# Side-chain replacements in a minibinder against choline-phosphate cytidylyltransferase

The target is a choline-phosphate cytidylyltransferase from Strongyloidea nematodes, and the sequence used here may cover only one domain. The binding site combines two helical stretches with a strand and nearby loops. The binder is a helical miniprotein of 72 residues.

Target sequence: MAAGDSKFTPYTLEQLLNGDYPEDRPIHIFAEGVYDLFHYGHARQLRQAKEAFPNVVVTAGVCNDELVIKNKGGPLVMTHEERMASVRECKYVDHVIDHGMFFPTLELLDEIQADLIAHDDIPYGCPNSDDCYRPFKNADRFLTTQRTKNISTTDLIQRIIDNSENFRERNTKREKSG

Starting binder sequence: SEELKKKLEALLDEVREMHEAVGDPDSPEGVYVEVLLNIVKEYSKYPNVTERQFNVIQKAVRKLRKRLEALQ

Predicted complex (target, then binder):
């Protein structure tokens, strides 16, 4: 009843797998990404988080344009607002935020009261480390998800580029028609 | 240890078989098998998997196998 203690005590992956945790609140899983040209591969990774355990709440962090351009380069196809809106419509996502960082931290998880971060297992380099997700792995707060084969933003963009004259002609015809 | 790593690799093979055998990969069971497969793969990369970690994972796999057998 009394909420005098503001300290967040996260569940660990081991506790969740073992069923050894108090089940008095939802499990909160954070996933983050760029989510440009949101596709079913993105949705499937979010589903893995949502359906990993009973009673999960998923928060998706959508990287803003400035951070993406600074750290990965551009361009992006969709605006940040469009990417946020697209992710919000995904049925496996309960909350969408601009988390304001490209390299998430354990402090961020504690601030938003998330137990785990969900991401694929490919190490991603960051300043002073070859894997920015290692602190989450070391803390037992990392849920590995799997990318879906044969779908990616890069592949979609490449398909458009490879067929660009046909798409240009199609758009011209449709503008004239309507 | 090397013995636990070999046992974990055998467990990984078991989960791969379960993943291939699930009828509808988009069912709740199919998604959970995939989540469990991902977890076991990650643990198999650790140089020093503990006996406790192995027992937790083995228990989860055993529970899932019973759920899948109950479906067919």
């Amino acid at each position: 009843m009394a909420a005098g203690d503001s300290k967040f005590t996260p569940y660990t992956l081991e506790q969740l797998l073992n069923g050894d945790y108090p089940e008095d609140r939802p499990i909160h899983i954070f996933a983050e990404g760029v989510y440009d040209l949101f596709h079913y591969g993105h949705a499937r990774q979010l589903r893995q988080a949502k359906e990993a355990f009973p009673n999960v709440v998923v928060t998706a962090g959508v990287c803003n344009d400035e951070l993406v351009i600074k750290n990965k380069g551009g361009p992006l196809v969709m605006t940040h607002e469009e990417r946020m809106a697209s992710v919000r419509e995904c049925k496996y996502v309960d909350h969408v935020i601009d988390h304001g960082m490209f390299f998430p931290t354990l402090e961020l998880l504690d601030e938003i009261q998330a137990d785990l971060i969900a991401h694929d297992d490919i190490p991603y380099g960051c300043p002073n480390s070859d894997d920015c997700y290692r602190p989450f792995k070391n803390a037992d707060r990392f849920l590995t998800t799997q990318r879906t084969k044969n779908i990616s933003t890069t592949d979609l963009i490449q398909r458009i580029i490879d067929n660009s004259e046909n798409f240009r002609e199609r758009n011209t015809k449709r503008e004239k028609s309507g | 240890s090397e013995e636990l790593k070999k046992k974990l690799e055998a467990l990984l093979d078991e989960v791969r078989e379960m993943h291939e055998a699930v009828g509808d990969p988009d069912s709740p069971e199919g998604v959970y098998v995939e989540v469990l497969l991902n977890i076991v793969k990650e643990y198999s990369k650790y140089p020093n998997v503990t006996e406790r970690q192995f027992n937790v994972i083995q228990k989860a796999v055993r529970k899932l196998r019973k759920r899948l057998e109950a479906l067919q």

All complexes here are computer models, and every binding outcome is predicted from them rather than measured.

The starting binder meets the site mainly through its second helix. Binder V31, Y32 and V35 lie along target R47, Q48 and A52, while binder N38 hydrogen bonds to target Q48 and binder I39 rests against target L13, L17 and L143. Farther along the helix, E42 and K45 form salt bridges with target K137 and D121, respectively. On the flanks, the binder's loop residue D26 pairs with target R44 and R47, and its third helix brings R52 and V56 to the region around target E14.

Each mutant is built on the running best, initially the starting design, and compared with it.

## E34->L

The replacement E34->L, in the binder's second helix, ranks far better than the starting design. The glutamate only grazes target Q48 and Q146, whereas the leucine settles against both. Glutamine has a polar tip, but its methylene groups offer a surface that a nonpolar side chain can cover, and this closer fit is a plausible source of the gain. The mutant becomes the running best.

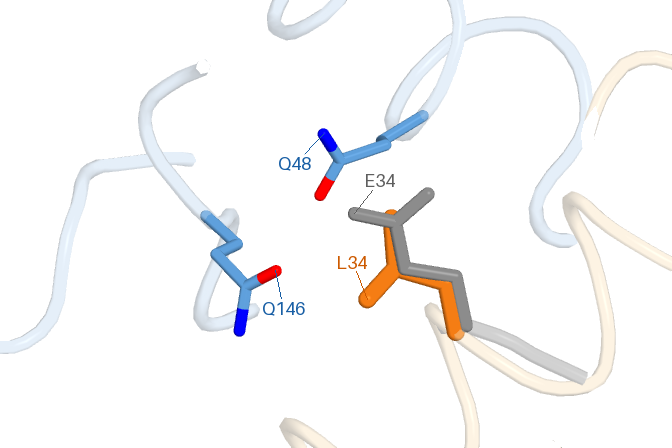
Binder E34->L beside target Q48 and Q146, with the old side chain in gray, the new one in orange and target residues in blue. Throughout, dashed lines are the polar contacts of just the one model drawn; a bond that most other predictions lack is treated as absent in the text.

## V31->I/L34->E/V56->I

With V31->I/L34->E/V56->I, the ranking is essentially unchanged. In the binder's second helix, I31 keeps the valine's contact with target R47 but not with Q48. In the third, I56 covers the same target residues as the valine: E14, L17 and N18. Binder R52 also loses its packing against target E14.

Undoing the leucine at binder position 34 might be expected to cost a great deal. This time, however, the glutamate forms a salt bridge with target R44 and lies against Q146, so it is better engaged than in the starting design. That may compensate, as may either isoleucine, but the effects cannot be separated. The running best keeps L34 and both valines.

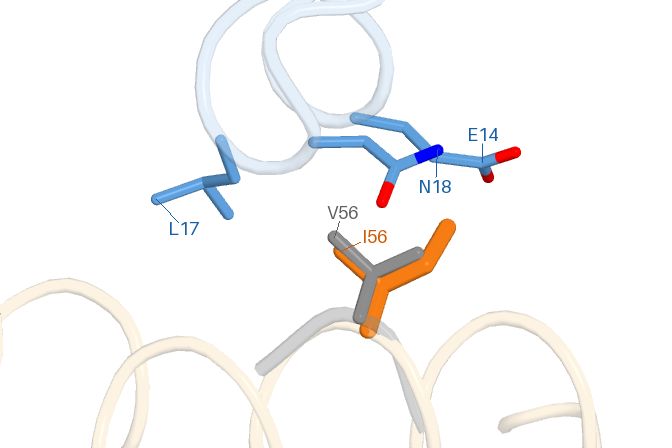
Binder V56->I with target E14, L17 and N18.

## D26->E/N38->A/K45->H

The mutant D26->E/N38->A/K45->H ranks worse than the running best. In the binder's loop, E26 preserves the salt bridge to target R44 and the backbone hydrogen bond to R47, and adds a salt bridge to R47. The losses fall in the second helix. Binder N38 hydrogen bonds to target Q48 and the backbone of T144, and touches T144 and T145, while alanine retains only nonpolar contact with T144. Binder H45 gives up the lysine's salt bridge to target D121.

The binder also shifts on the target, which breaks the hydrogen bond from its Y43 to target D140 and separates its E42 from the like-charged target D121. Losing the N38 amide is a reasonable suspect, though it is not tested alone. None of these replacements is kept.

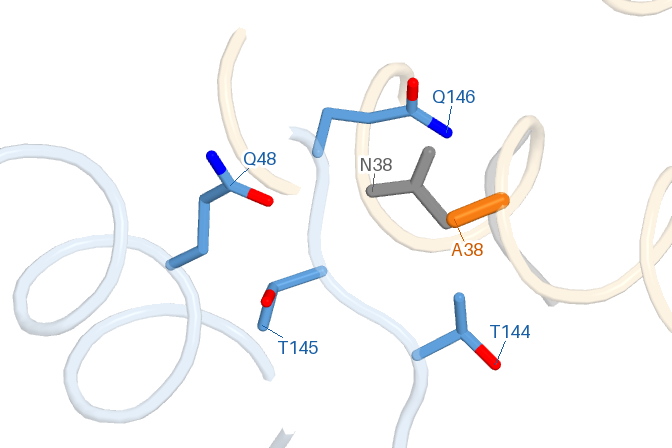
Binder N38->A with target Q48, T144, T145 and Q146.

## V35->I

On its own, V35->I ranks worse. Both side chains sit in the middle of the binder's second helix and press against target Q48 and A52, so the contacts do not explain the drop. One possibility is that the space fits valine closely and leaves little room for another carbon. V35 stays.

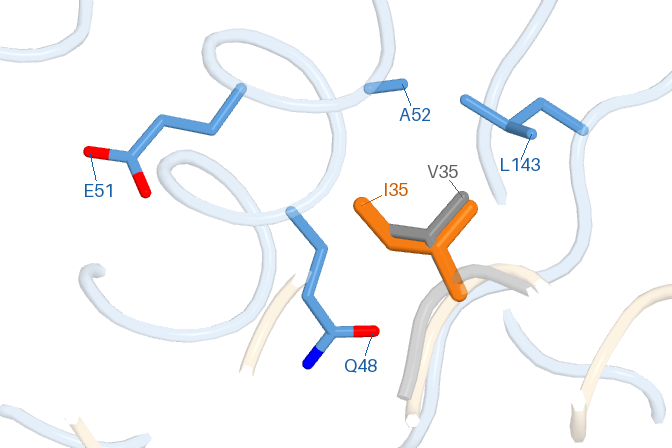
Binder V35->I with target Q48, E51, A52 and L143.

## V35->A

At the same position, V35->A ranks far worse. Valine lies against target Q48 and A52, but the alanine mutant cannot be placed reliably on the target, so it has no contacts to interpret. Removing two methyl groups probably leaves a gap within the interface. Together with the isoleucine result, this suggests a position sensitive to size in both directions. The running best again keeps valine.

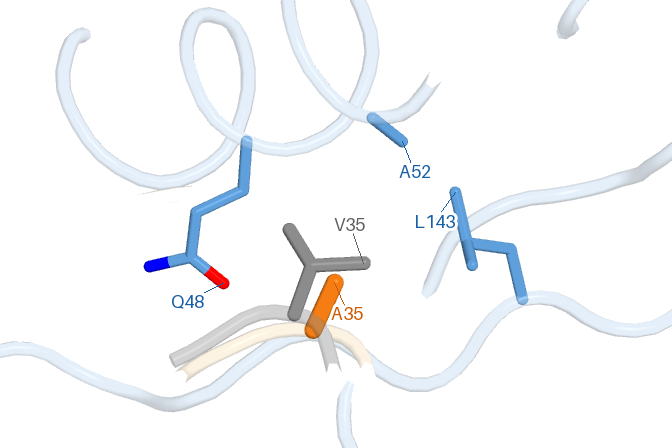
Binder V35->A with target Q48, A52 and L143.

## D26->K/I39->R/R52->K

Combining D26->K/I39->R/R52->K gives a mutant that ranks far worse. No dependable bound arrangement emerges, so any explanation rests on the earlier contacts. Binder D26 pairs with target R44, and lysine would put a positive charge near both R44 and R47. Binder I39 nestles against target L13, L17 and L143, where arginine would bring a charge into nonpolar surroundings. The change at binder R52 is milder, preserving the charge that pairs with target E14. Either of the first two could plausibly disrupt the interface, but this mutant cannot apportion the damage. It is set aside.

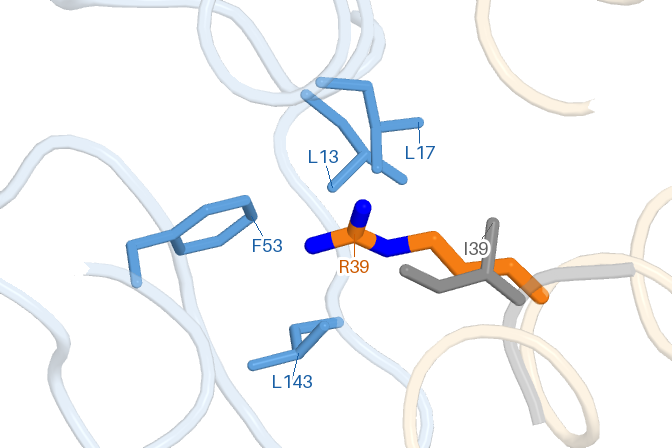
Binder I39->R, with the mutant overlaid on the earlier design's pose, near target L13, L17, F53 and L143.

## P28->D/E42->N/K45->H

P28->D/E42->N/K45->H ranks about level with the running best. At the start of the binder's second helix, proline has only marginal contact with target R47 and E51. Aspartate gains a salt bridge to R47 but also approaches the negative E51.

Binder E42 has a similarly mixed environment, attracted to target K137 and close to the like charge of D121. Asparagine removes both interactions and only brushes target L13, K137, F142 and T144. Binder H45 trades the salt bridge with target D121 for a faint contact. Gains and losses may cancel, and the K45 salt bridge appears dispensable in this combination. The running best is unchanged.

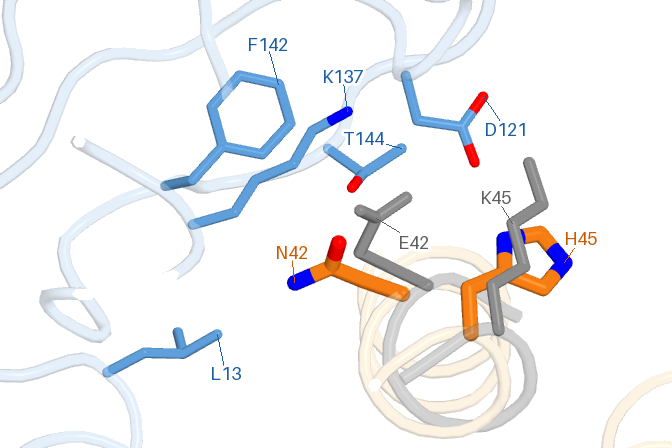
Binder E42->N/K45->H with target L13, D121, K137, F142 and T144.

## Y43->M

A worse ranking follows Y43->M, late in the binder's second helix. Tyrosine leans on target L13 and hydrogen bonds to D140, while methionine makes no lasting contact with the target. In the binder's third helix, I57 gains contact with target L17 and R52 loses its packing against target E14. Tyrosine probably suits this spot because it combines a broad ring for the leucine with a hydroxyl for the aspartate, which flexible methionine cannot reproduce. Y43 is retained.

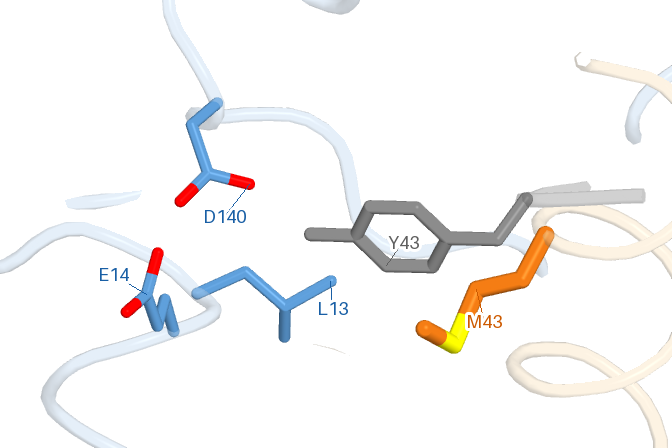
Binder Y43->M with target L13, E14 and D140.

## I39->H

The single replacement I39->H ranks far worse. Isoleucine contacts the hydrophobic cluster of target L13, L17 and L143, and with histidine the modeling finds no convincing placement for the binder. A flat, polar ring is likely a poor match for these leucines in both shape and chemistry. This agrees with the earlier mutant containing R39, and shows that a change at this position is enough to unsettle the predicted complex. I39 stays.

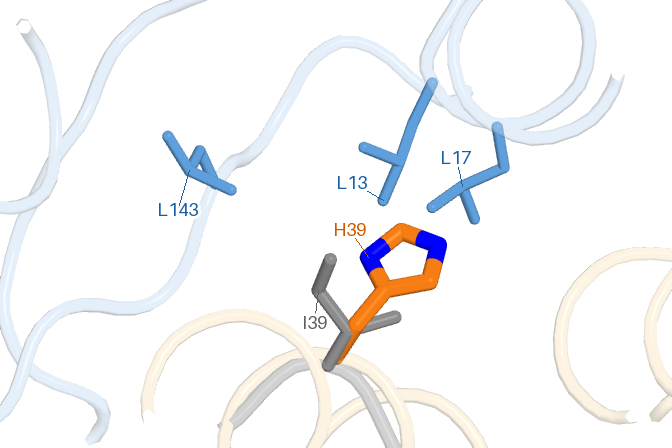
Binder I39->H, superimposed on the earlier design's pose, with target L13, L17 and L143.

## R52->K

R52->K makes no appreciable difference to the ranking. From the binder's third helix, lysine lies against target E14 and forms a salt bridge with it, just as arginine does. Either long, positive side chain seems to serve. The large drop with D26->K/I39->R/R52->K therefore more likely comes from one or both of the other replacements. The running best keeps arginine.

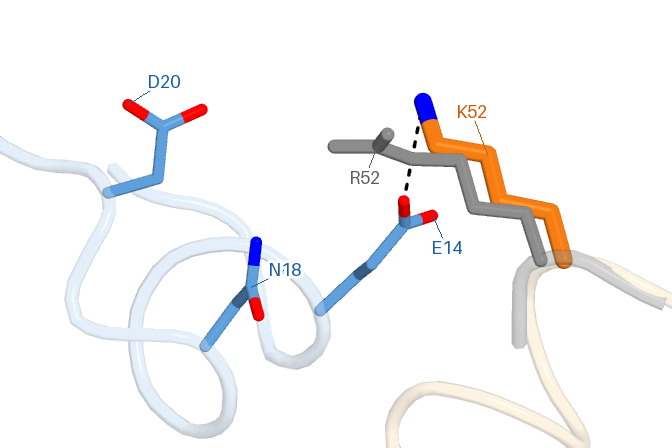
Binder R52->K with target E14, N18 and D20.

## E42->Q

With E42->Q, the mutant ranks far better. Glutamate forms a salt bridge with target K137 at the price of sitting near target D121. Glutamine is almost the same size but neutral, and it engages the target's strand instead. It hydrogen bonds to the backbone of F142 and T144 and to the T144 side chain, and fits against both residues.

An amide can donate hydrogen bonds as well as accept them, which suits exposed backbone groups. Relief of repulsion may help too, but the earlier mutant with N42 also removes the charge and shows no gain. Although other replacements cloud that comparison, it suggests that glutamine's extra reach matters. The running best now carries E34->L/E42->Q.

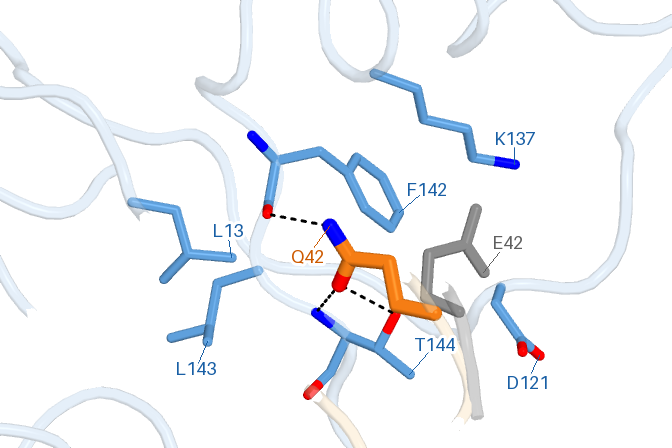
Binder E42->Q with target L13, D121, K137, F142, L143 and T144.

## V31->I/L37->K/Q53->T

The combination V31->I/L37->K/Q53->T ranks better. Binder I31 rests against target R47 as valine does. Also in the second helix, L37 has no persistent target contact, and lysine just reaches target Q146. In the third helix, threonine turns the glancing contact of binder Q53 with target E14 into a hydrogen bond.

A hydroxyl is a good partner for a carboxylate, and this bond is the clearest new interaction, but no mutant isolates its contribution. All three replacements pass into the running best.

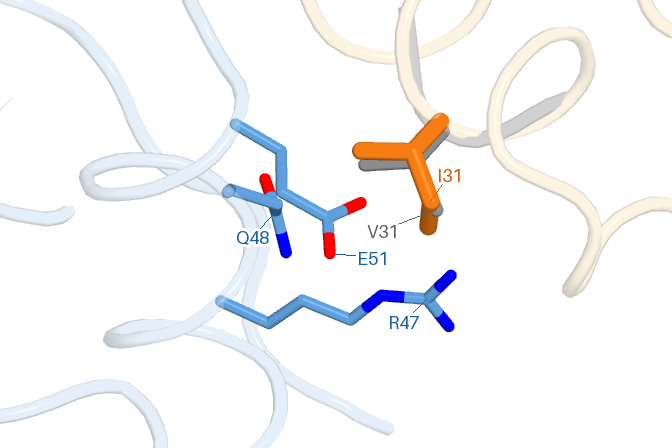
Binder V31->I with target R47, Q48 and E51.

## P25->E

The ranking holds steady with P25->E. Neither proline nor glutamate at this binder loop position engages the target consistently, even though the neighboring D26 does. Elsewhere, binder K37 gains a hydrogen bond to target Q146, with no evident net benefit. The replacement is not carried forward.

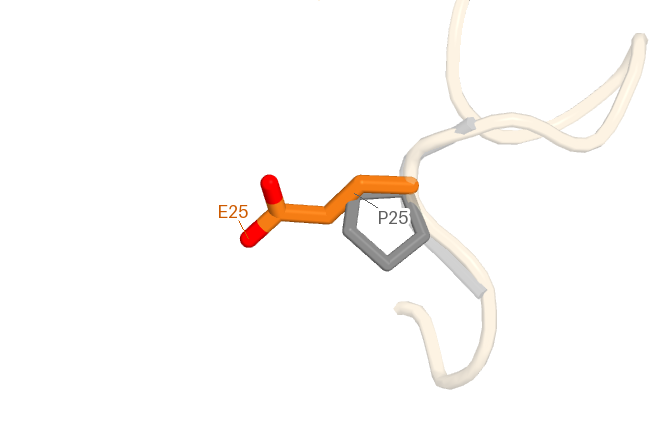
Binder P25->E, with no target residue near enough to be drawn.

## Y32->A/S44->A/I57->L

Y32->A/S44->A/I57->L ranks on a par with the running best. Binder Y32, which lies against target A52 in the starting design, by now only skims E51, and alanine drops that contact. Position 44, also in the second helix, has no stable target partner as serine or alanine. In the third helix, either side chain at position 57 makes slight contact with target L17. These positions appear peripheral, which would explain why even the loss of an aromatic ring is tolerated. The running best stands.

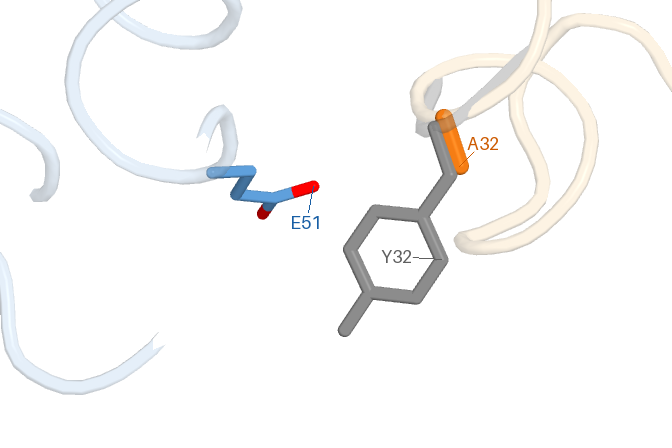
Binder Y32->A with target E51.

## D13->N

D13->N ranks neither better nor worse to any clear degree. The position lies in the binder's first helix, and neither side chain holds a contact with the target. Removing a charge here presumably leaves the interface undisturbed. D13 is kept.

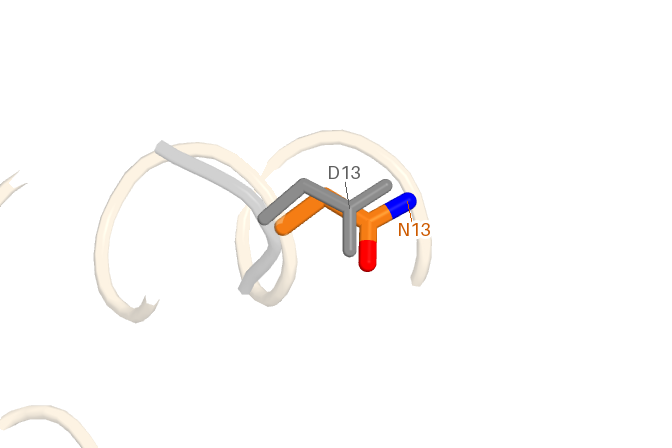
Binder D13->N, with no target residue close enough to show.

## E20->A

After E20->A, the ranking is much the same. This is another position in the binder's first helix without a regular target contact before or after replacement. Alanine generally suits helices, but it offers the target nothing new here, and the mutant is not adopted.

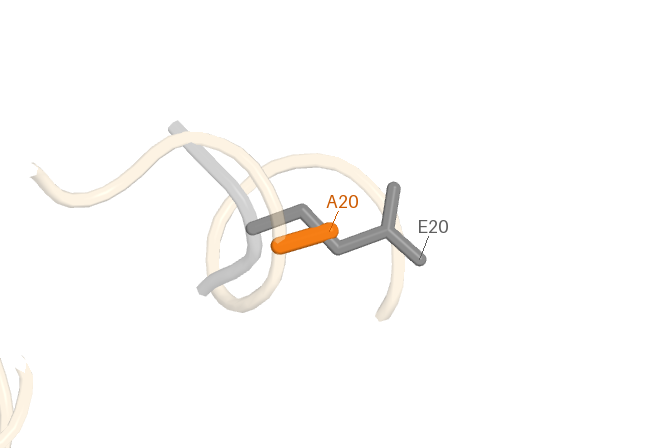
Binder E20->A, with no target residue within drawing range.

## The resulting design: V31->I/E34->L/L37->K/E42->Q/Q53->T

The overall best is the design reached by adding V31->I/L37->K/Q53->T to E34->L/E42->Q. It ranks far better than the start, and its interface is predicted with confidence.

Final binder sequence: SEELKKKLEALLDEVREMHEAVGDPDSPEGIYVLVLKNIVKQYSKYPNVTERTFNVIQKAVRKLRKRLEALQ

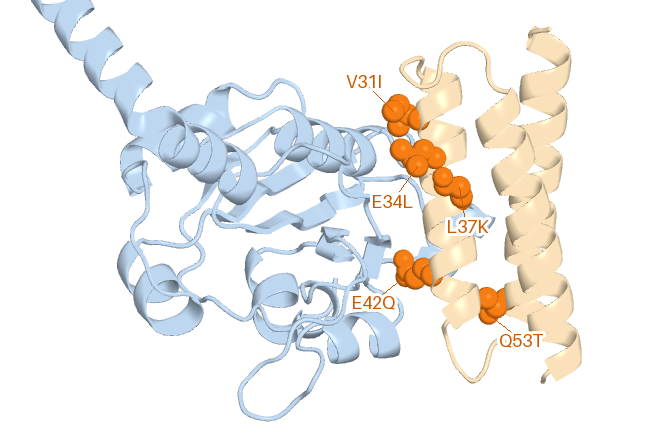
The whole final complex, with the target in pale blue, the binder in pale orange and the side chains that differ from the start as orange spheres.

## What this target wants from a binder

The predictions favor a second helix with closely fitted nonpolar side chains. Binder I39 covers target L13, L17 and L143, and binder V35 fits against target Q48 and A52 better than either alanine or isoleucine. Leucine at position 34 extends the packing to target Q146 and gives a large gain alone, although glutamate is tolerated in one combination where it reaches target R44.

Beside this core, the models favor neutral side chains that form hydrogen bonds. The clearest case is binder Q42, which reaches the target strand at F142 and T144. Binder Y43 is preferred to methionine beside target L13 and D140. Binder N38, bonded to target Q48, and T53, bonded to target E14, also look useful, though their evidence comes from combined replacements.

Around the edge, the best model pairs opposite charges: binder D26 with target R44, binder K45 with target D121, and binder R52 with target E14 and D20. There is some latitude here, since lysine serves at position 52 and one mutant loses the K45 salt bridge without a net cost. The changes tried at binder positions 13, 20, 25, 32, 44 and 57 make little difference.

The predictions argue against a polar or charged residue at binder position 39, a change of size at 35 and the loss of tyrosine at 43. At position 42, they favor avoiding a negative charge next to target D121 and using an amide long enough to reach the strand.